# Substitutions in a nanobody modelled against a Bacteroidota BACON domain-containing protein

The surface covered by the binder, a 115-residue nanobody (VHH), consisted mainly of strands and adjoining loops of a BACON domain-containing protein from Bacteroidota. All structures and binding effects described here were computed rather than measured, and may be mistaken.

Target sequence: MIKRIKKNKLNMTVFLFILSLFASCGPSDNFGYPSKIVFGREGGTRICSGTSSCYVVEITNYNGDGKTSQALTLDSLEVTYDWLTIKSKRPNRMQLEMTAAPNHTGKRRTLYVHGMVNNDAAEIKVVQY

Starting nanobody: QVQLQESGGGLVQAGGSLRLSCAASGSISSIGIMTWYRQAPGKQREWVATMTSLGVTYYASSVEGRFTLSRDNAKNTVYLQMNSLKPEDTAVYYCNLFRGGTNYWGQGTQVTVSS

Predicted structure:
């Protein structure tokens, strides 16, 4: 009777009682990752930190095109799609190193990052001016 | 708004097969993660399998090798092919779509495996 309790109806003060009230797997804290990261026109590298390790990372655009990081057996994660590169290495797999290329398009652009954690995912919207 | 509808459940003998469908309707994009869960009476909901937005699949150890996910993008439908079914697989099966920070749930479909 895991987590899927709608937040509006939730009495969340007791763990055992809350377990019976949660609809399973609400993204209550996005596994500690921010829901949005912003880069300026020049791009650059930023560290995005959560509280759980991602074992696979995907980058997609709004249309669902994109790229997935390498297979489950890697000591490190790396994926590049379009203007965004993401790396994560042992021993701190809770950090995603995000690098955005400079934006020469003259338009704001967006990519979506999903970091797989156990049975779920963190979702991070990455926006660049 | 996204609506999910599961189908394909039923009664089957142990060792048999079923294919579940999760069809999504409404305004959807291909950005999202589709997950199957199951819940037997008196038990906590259990993760079964996940397909990422790019089609990569992951399975619980209890079903790996017996269950297979697939997708028909033209129909906005994800399938769970369940082979070599066991009485322990008896449960209500739910699909979930995680997209835009929101989880969408279907109503569930019953699977009953008799010995």
């Amino acid at each position: 009777m895991i987590k899927r309790i709608k937040k509006n109806k939730l009495n969340m003060t007791v763990f055992l009682f809350i377990l019976s009230l949660f609809a399973s797997c609400g993204p209550s804290d996005n596994f500690g990752y921010p829901s949005k990261i912003v880069f300026g026109r020049e791009g650059g590298t930023r560290i995005c930190s959560g509280t759980s390790s991602c074992y696979v990372v995907e980058i997609t655009n709004y249309n669902g095109d994109g790229k997935t990081s390498q297979a489950l057996t890697l000591d490190s994660l790396e994926v590049t799609y379009d203007w965004l590169t993401i790396k994560s290495k042992r021993p701190n797999r809770m950090q995603l190193e995000m690098t955005a290329a400079p934006n020469h398009t003259g338009k704001r652009r967006t990519l979506y990052v999903h970091g797989m954690v156990n049975n779920d995912a963190a979702e991070i919207k990455v926006v660049q001016y | 708004q996204v609506q999910l509808q599961e189908s394909g459940g039923g009664l089957v003998q142990a060792g048999g097969s079923l294919r579940l469908s999760c069809a999504a309707s409404g305004s959807i994009s291909s950005i999202g993660i589709m997950t199957w869960y199951r819940q037997a009476p008196g038990k906590q909901r259990e993760w079964v399998a996940t397909m990422t937005s790019l089609g990569v699949t992951y399975y619980a150890s209890s079903v790996e090798g017996r269950f297979t996910l697939s997708r028909d993008n033209a129909k906005n439908t994800v399938y769970l092919q369940m082979n070599s079914l066991k009485p322990e697989d008896t449960a209500v099966y739910y699909c979930n779509l995680f997209r835009g920070g929101t989880n969408y749930w279907g109503q569930g479909t019953q699977v009953t495996v008799s010995s």

Residues are numbered sequentially along each chain, not by an antibody scheme. In the starting model, the binder's CDR1 lay against target Y62, Y112 and H114, CDR2 against target Y55, E58, T60, G66 to T68 and M116, and CDR3 against target A121 and E123. Framework residues reached target R4, N119 and D120. At each step, a script made substitutions in the parent sequence, meaning the best design up to that point.

## T52→K + N96→M

Next to the parent sequence, the T52→K + N96→M variant was predicted to bind far worse, and it could not be placed reliably on the target. In CDR2, T52 had hydrogen-bonded to target E58 and rested against target M116, whereas N96 in CDR3 had only grazed target R4. A long lysine may not fit where threonine did, although the substitutions were not separated.

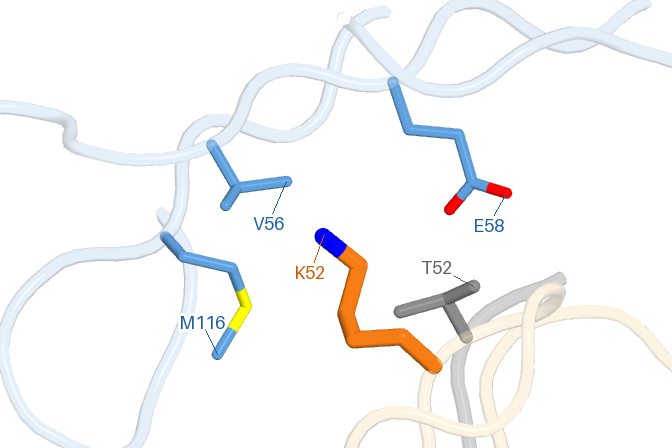
T52→K near target V56, E58 and M116, with the old side chain in gray, the new one in orange and target residues in blue. In every panel, a dashed line is a polar contact in that particular model; the text counts only contacts that most of the models share.

## N103→D

The N103→D variant was expected to bind much less strongly, and its model settled on no dependable pose. N103, in CDR3, had made only marginal contact with target R4 and P27. Aspartate adds a negative charge with little change in size, but these faint contacts did not explain so large an effect.

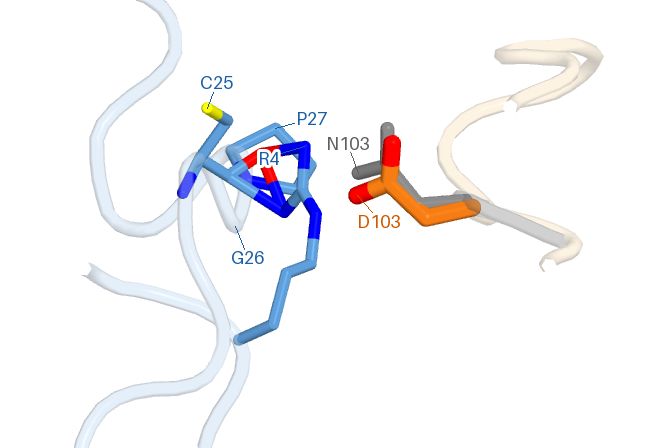
N103→D laid onto the parent's pose, near target R4, C25, G26 and P27.

## S29→G + T50→K

S29→G + T50→K seemed to diminish predicted affinity. In CDR1, G29 lost serine's light touch on target Y62. In CDR2, T50 had brushed target M116 and N119, while K50 lay against N119 and hydrogen-bonded to its backbone. The binder shifted, its W47 gaining a hydrogen bond to target N119 and its S53 losing one to target E58. The gains around N119 apparently did not offset the losses.

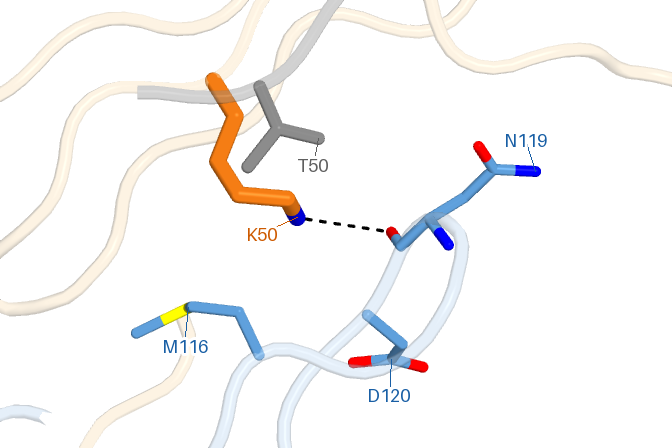
T50→K near target M116, N119 and D120.

## L54→G + Y58→F + G101→A

Compared with the parent sequence, the L54→G + Y58→F + G101→A variant was modelled as binding worse. L54, in CDR2, had covered target E58, T60 and G66 to T68; glycine offered only a backbone hydrogen bond to E58. Binder F58 kept the contact with target Y55. In the shifted pose, the backbones of binder A101 and S53 bonded to target E123 and E58, respectively. Lost leucine packing was the likeliest cost, though it was not isolated.

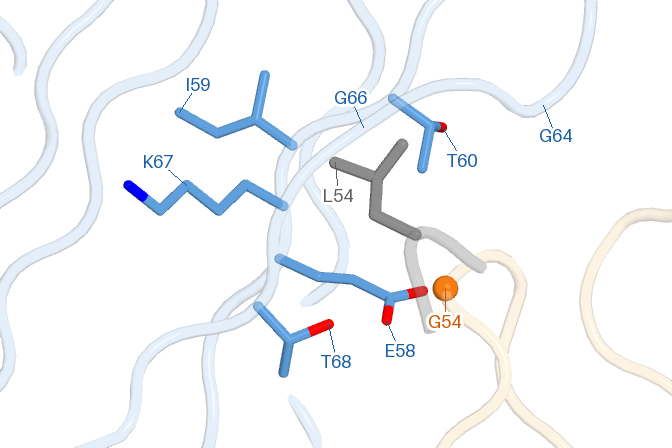
L54→G near target E58, T60 and G66 to T68.

## T52→P + Y58→G

The T52→P + Y58→G variant was predicted to bind far less strongly, with no reliable binding geometry. Proline lacks the hydroxyl with which T52 could bond to target E58, and glycine removed the ring that binder Y58 had set against target Y55. Either loss could have undermined CDR2.

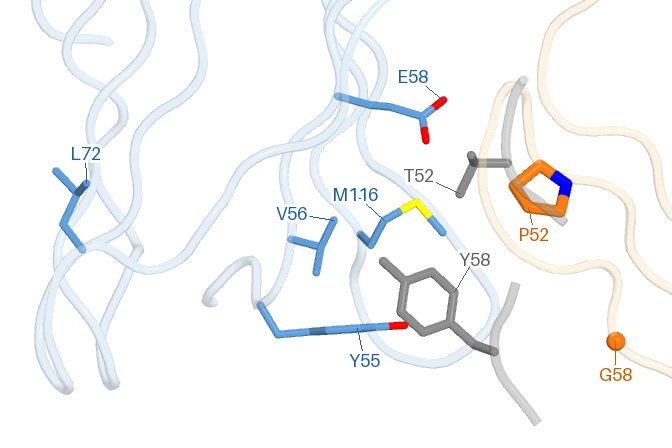
T52→P + Y58→G near target Y55, E58 and M116.

## N103→H

N103→H appeared to enhance predicted affinity, and the variant became the parent sequence. The histidine lightly touched target D120 instead of R4 and P27. As the binder moved, its S29 gained a hydrogen bond to the backbone of target Y62 and its S53 lost the bond to target E58. With so little direct contact, the benefit may have come from this repositioning.

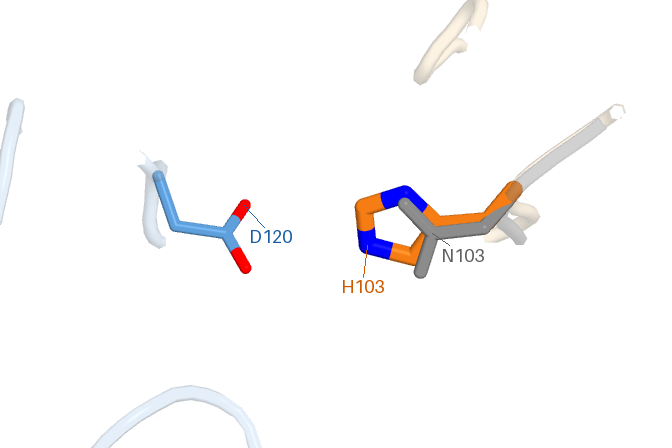
N103→H near target D120, with the old binder laid onto the new pose.

## L54→K

Next to the new parent sequence, the L54→K variant was expected to bind far worse, and no trustworthy pose emerged. L54 had nestled against target E58, T60 and D65 to T68. Lysine's slender, flexible chain may have covered this patch less well than branched leucine, despite the acidic residues nearby.

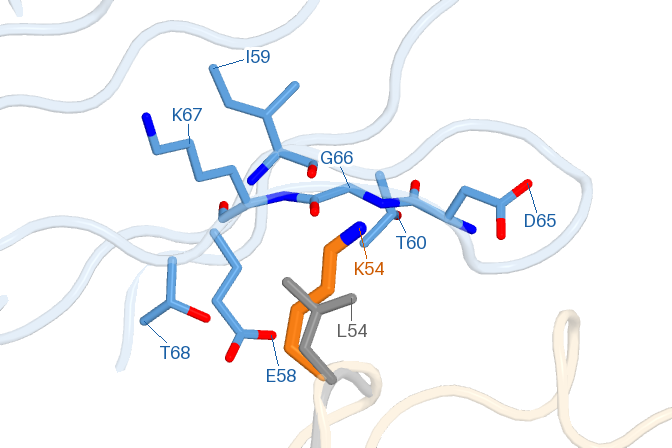
L54→K laid onto the parent's pose, near target E58, T60 and D65 to T68.

## S53→L + Y58→S + R99→A

The S53→L + Y58→S + R99→A variant was computed to bind much more weakly and could not be docked convincingly. Binder S53 had only skimmed target E58, T60 and H114, and R99 in CDR3 had skimmed target Y62 and E123. The clearest loss was the binder's aromatic ring against target Y55, but the other substitutions may have contributed.

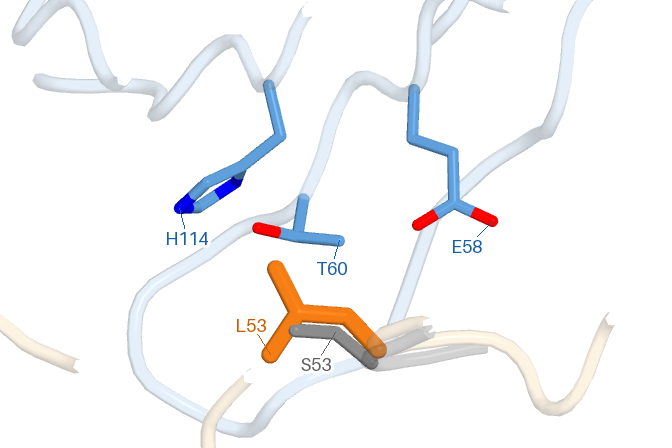
S53→L near target E58, T60 and H114.

## L54→G + F98→E

L54→G + F98→E seemed to cut predicted affinity sharply, leaving the pose uncertain. Glycine again removed the side chain covering target E58, T60 and D65 to T68. In CDR3, glutamate replaced a ring that had rested on target A121 and E123, and may have been repelled by the latter. The two effects could not be distinguished.

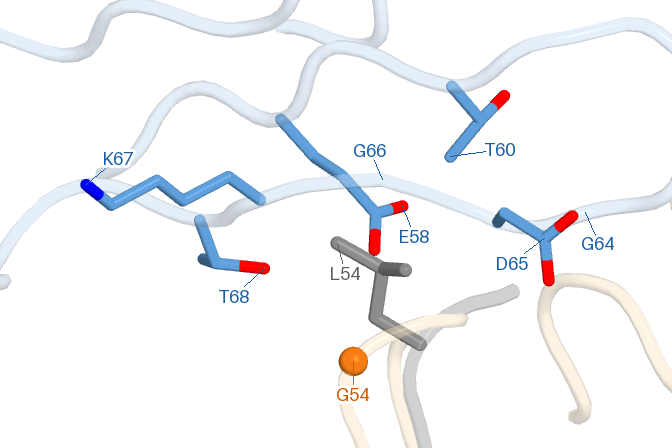
L54→G near target E58, T60 and G64 to T68.

## G100→R + H103→D

Relative to the parent sequence, the G100→R + H103→D variant was computed to bind worse. G100, in CDR3, had made a backbone hydrogen bond to target E123. In a shifted pose, R100 instead lay against target Y62 and Y112 and bonded to the Y62 backbone, while D103 kept no consistent contact. Since aspartate at 103 had already fared poorly alone, arginine was not necessarily responsible.

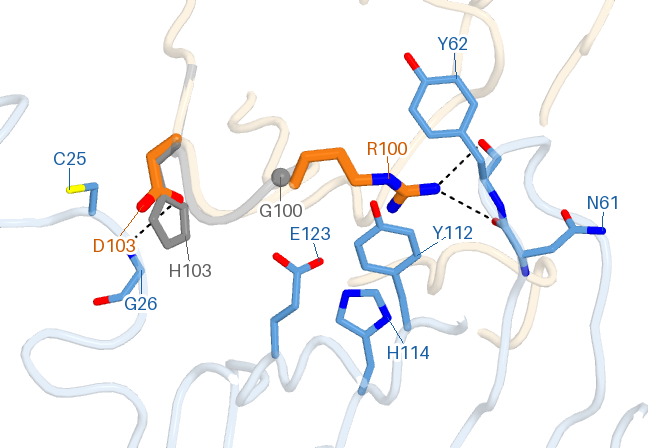
G100→R + H103→D with target Y62, Y112, H114 and E123.

## I33→S

The I33→S variant was expected to bind far less strongly, and its position on the target was unresolved. I33, in CDR1, had pressed against the ring of target H114. Small, polar serine presumably could not replace that nonpolar contact, suggesting that it helped seat the binder.

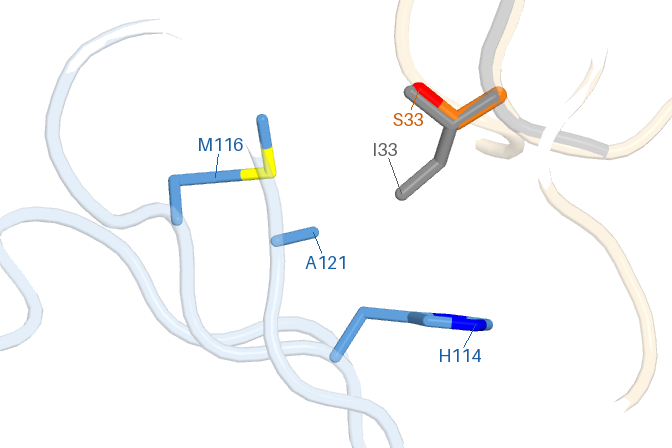
I33→S laid onto the parent's pose, near target H114, M116 and A121.

## S29→D + G101→R

S29→D + G101→R appeared to lower predicted affinity. Binder D29 still touched and hydrogen-bonded to target Y62, though serine's bond had been to the backbone. R101 preserved glycine's backbone bond to target E123 and added contact with target N30, S35 and E123. The pose shifted, and binder S53 regained its bond to target E58. These mostly retained or added contacts did not account for the decline.

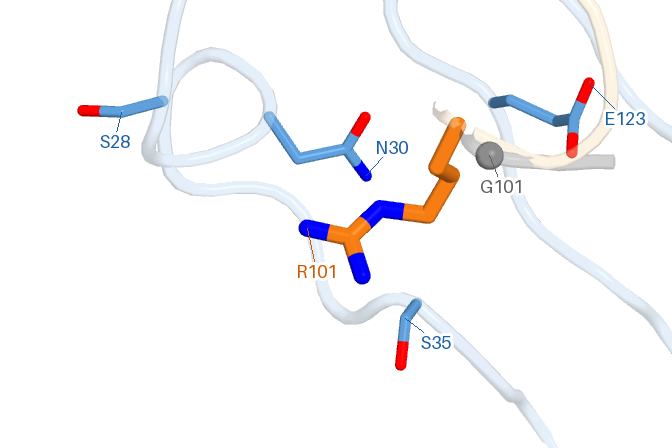
G101→R near target S28, N30, S35 and E123.

## F98→N

Next to the parent sequence, the F98→N variant was predicted to bind far worse. Asparagine traded the ring's packing on target A121 and E123 for a hydrogen bond to target D120. The binder moved: its I33 reached target A121 and its T50 bonded to the target N119 backbone, but its G101 lost the backbone bond to target E123. The ring thus seemed more valuable than the new polar contacts, perhaps because it held CDR3 in place.

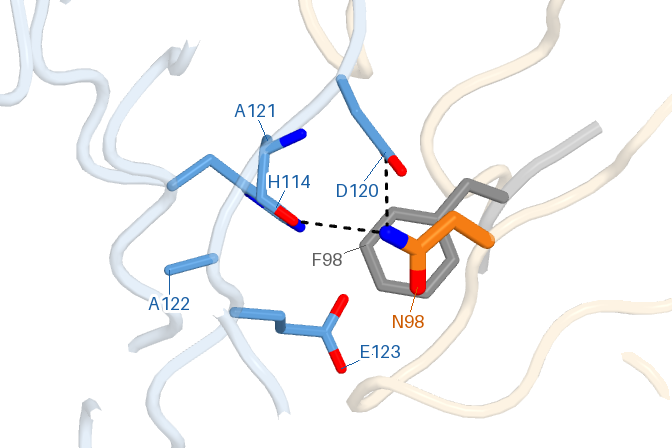
F98→N near target D120, A121 and E123.

## I31→R + M34→T + G100→L

The I31→R + M34→T + G100→L variant was predicted to bind more strongly and was carried forward. In CDR1, I31 had by now no persistent contact, whereas R31 bonded to the backbone of target N63, touched G64 and formed a salt bridge with D65. Neither methionine nor threonine at 34 engaged the target steadily. L100 settled against target Y62 and Y112, aromatic rings well suited to a nonpolar partner. The pose shifted, and binder S29 lost its bond to target Y62. Either R31 or L100 could plausibly have supplied the gain.

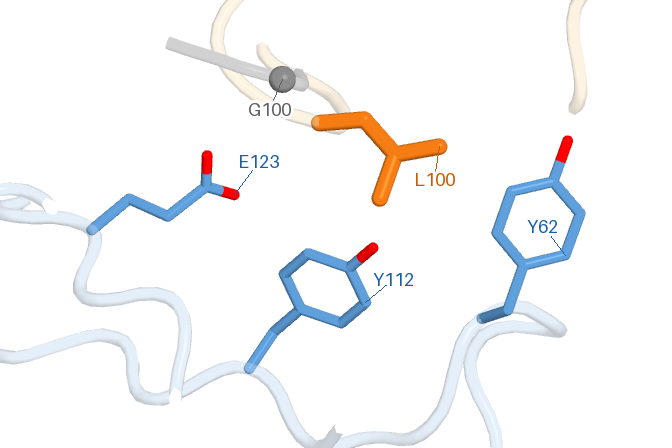
G100→L near target Y62, Y112 and E123.

## T52→H + Y58→I + H103→D

T52→H + Y58→I + H103→D seemed to diminish predicted affinity greatly. H52 still touched target M116 but lost threonine's hydrogen bond to target E58, and binder I58 contacted target N119 instead of Y55. In the altered pose, binder V56 left target T68. D103 formed a salt bridge with target R4, binder F98 also reached R4, and the L54 backbone bonded to target E58. These additions apparently could not compensate for the disturbed CDR2 contacts.

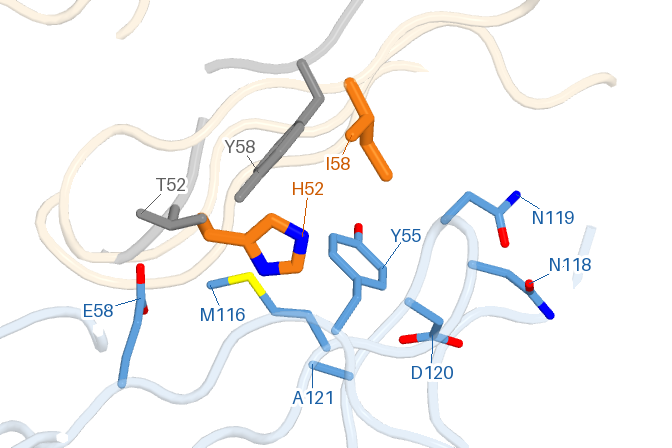
T52→H + Y58→I near target Y55, E58, M116 and N119.

## S53→I + L54→R

Against the parent sequence, the S53→I + L54→R variant was predicted to bind better, and it replaced that parent. Where serine had made only glancing contacts, I53 fitted against target T60, G64 and H114. R54 covered much of leucine's patch and hydrogen-bonded to the backbones of target G64 and G66. Both new residues made backbone bonds to target E58. Binder R31 now rested on target N63, giving up G64 and the D65 salt bridge. Arginine's broad guanidinium group may have combined coverage and hydrogen bonding better than lysine could, but its contribution was not separated from isoleucine's.

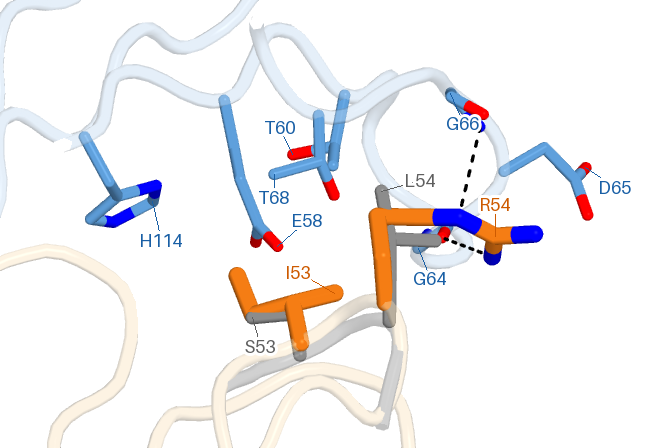
S53→I + L54→R near target E58, T60, G64, G66 and H114, with the old binder laid onto the new pose.

## G101→S

The G101→S variant was expected to bind about as strongly as the parent sequence, which was retained. Serine kept the backbone hydrogen bond to target E123 and added another to the same residue. The extra bond may have done little more than replace interactions with water.

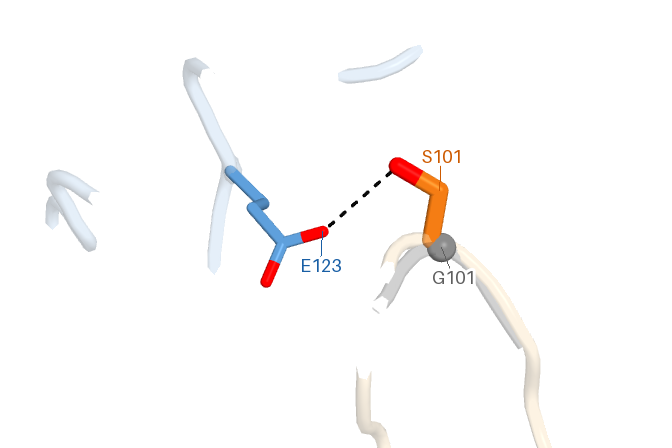
G101→S beside target E123.

## R54→K + F98→R + G101→M

R54→K + F98→R + G101→M appeared to reduce predicted affinity severely, and the pose shifted. K54 kept the bonds to target E58 and G64 but lost the bond to G66 and the packing on D65 and K67. R98 exchanged phenylalanine's packing for a salt bridge with target D120 and hydrogen bonds to target N30 and the A121 backbone. M101 kept the backbone bond to target E123 and touched target N30 and E123. The outcome agreed with the earlier costs of lysine at 54 and of losing F98, without isolating either.

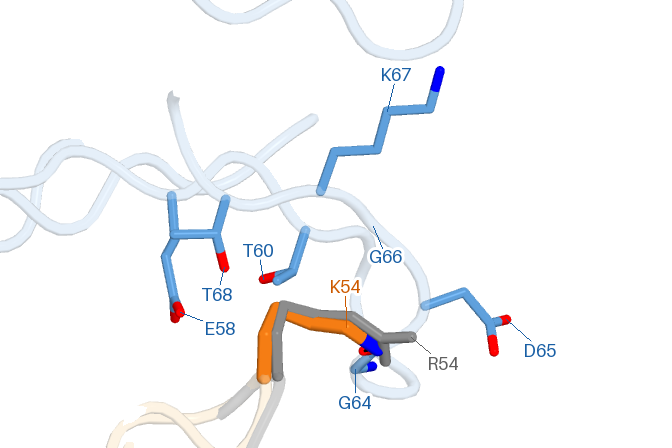
R54→K near target E58, T60 and G64 to K67.

## The resulting design and what the target favors

The best design came from step 16 and carried I31→R + M34→T + S53→I + L54→R + G100→L + N103→H. It was predicted to bind far better than the starting nanobody, with a confidently modelled interface.

Final nanobody: QVQLQESGGGLVQAGGSLRLSCAASGSISSRGITTWYRQAPGKQREWVATMTIRGVTYYASSVEGRFTLSRDNAKNTVYLQMNSLKPEDTAVYYCNLFRLGTHYWGQGTQVTVSS

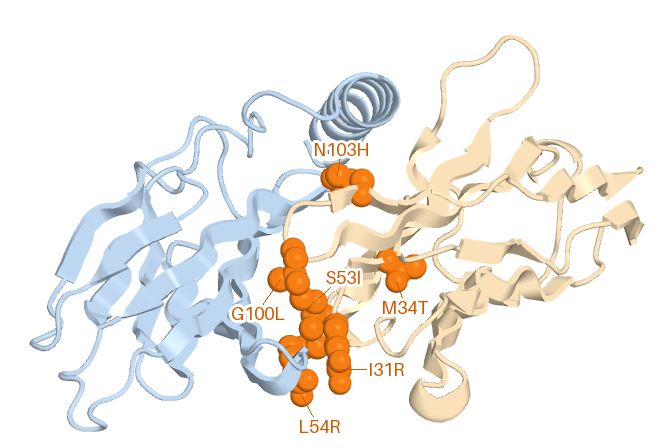
The whole final complex, with the target in pale blue, the binder in pale orange and side chains that differ from the start as orange spheres.

The predictions favored nonpolar packing on this surface, supported by hydrogen bonds around target E58 and E123. The clearest preferences, each tested alone, were for nonpolar I33 against target H114 and aromatic F98 against target A121 and E123. Histidine was also favored at binder position 103, probably through an indirect effect.

Evidence elsewhere came mostly from combined substitutions. In CDR2, it favored a small hydrogen-bonding threonine at 52 beside target E58, and an aromatic ring at 58 against target Y55. It also favored isoleucine at 53 paired with arginine at 54, covering target T60 and reaching the backbone of G64 and G66. The best model placed binder R31 on target N63 and binder L100 on target Y62 and Y112. Position 101 bonded to target E123 through its backbone, and glycine or serine served equally.

The predictions argued against aspartate at binder position 103, lysine or glycine at 54, serine at 33, and polar or charged replacements for F98. Added hydrogen bonds and salt bridges did not rescue variants that had lost the packing of F98 or binder Y58.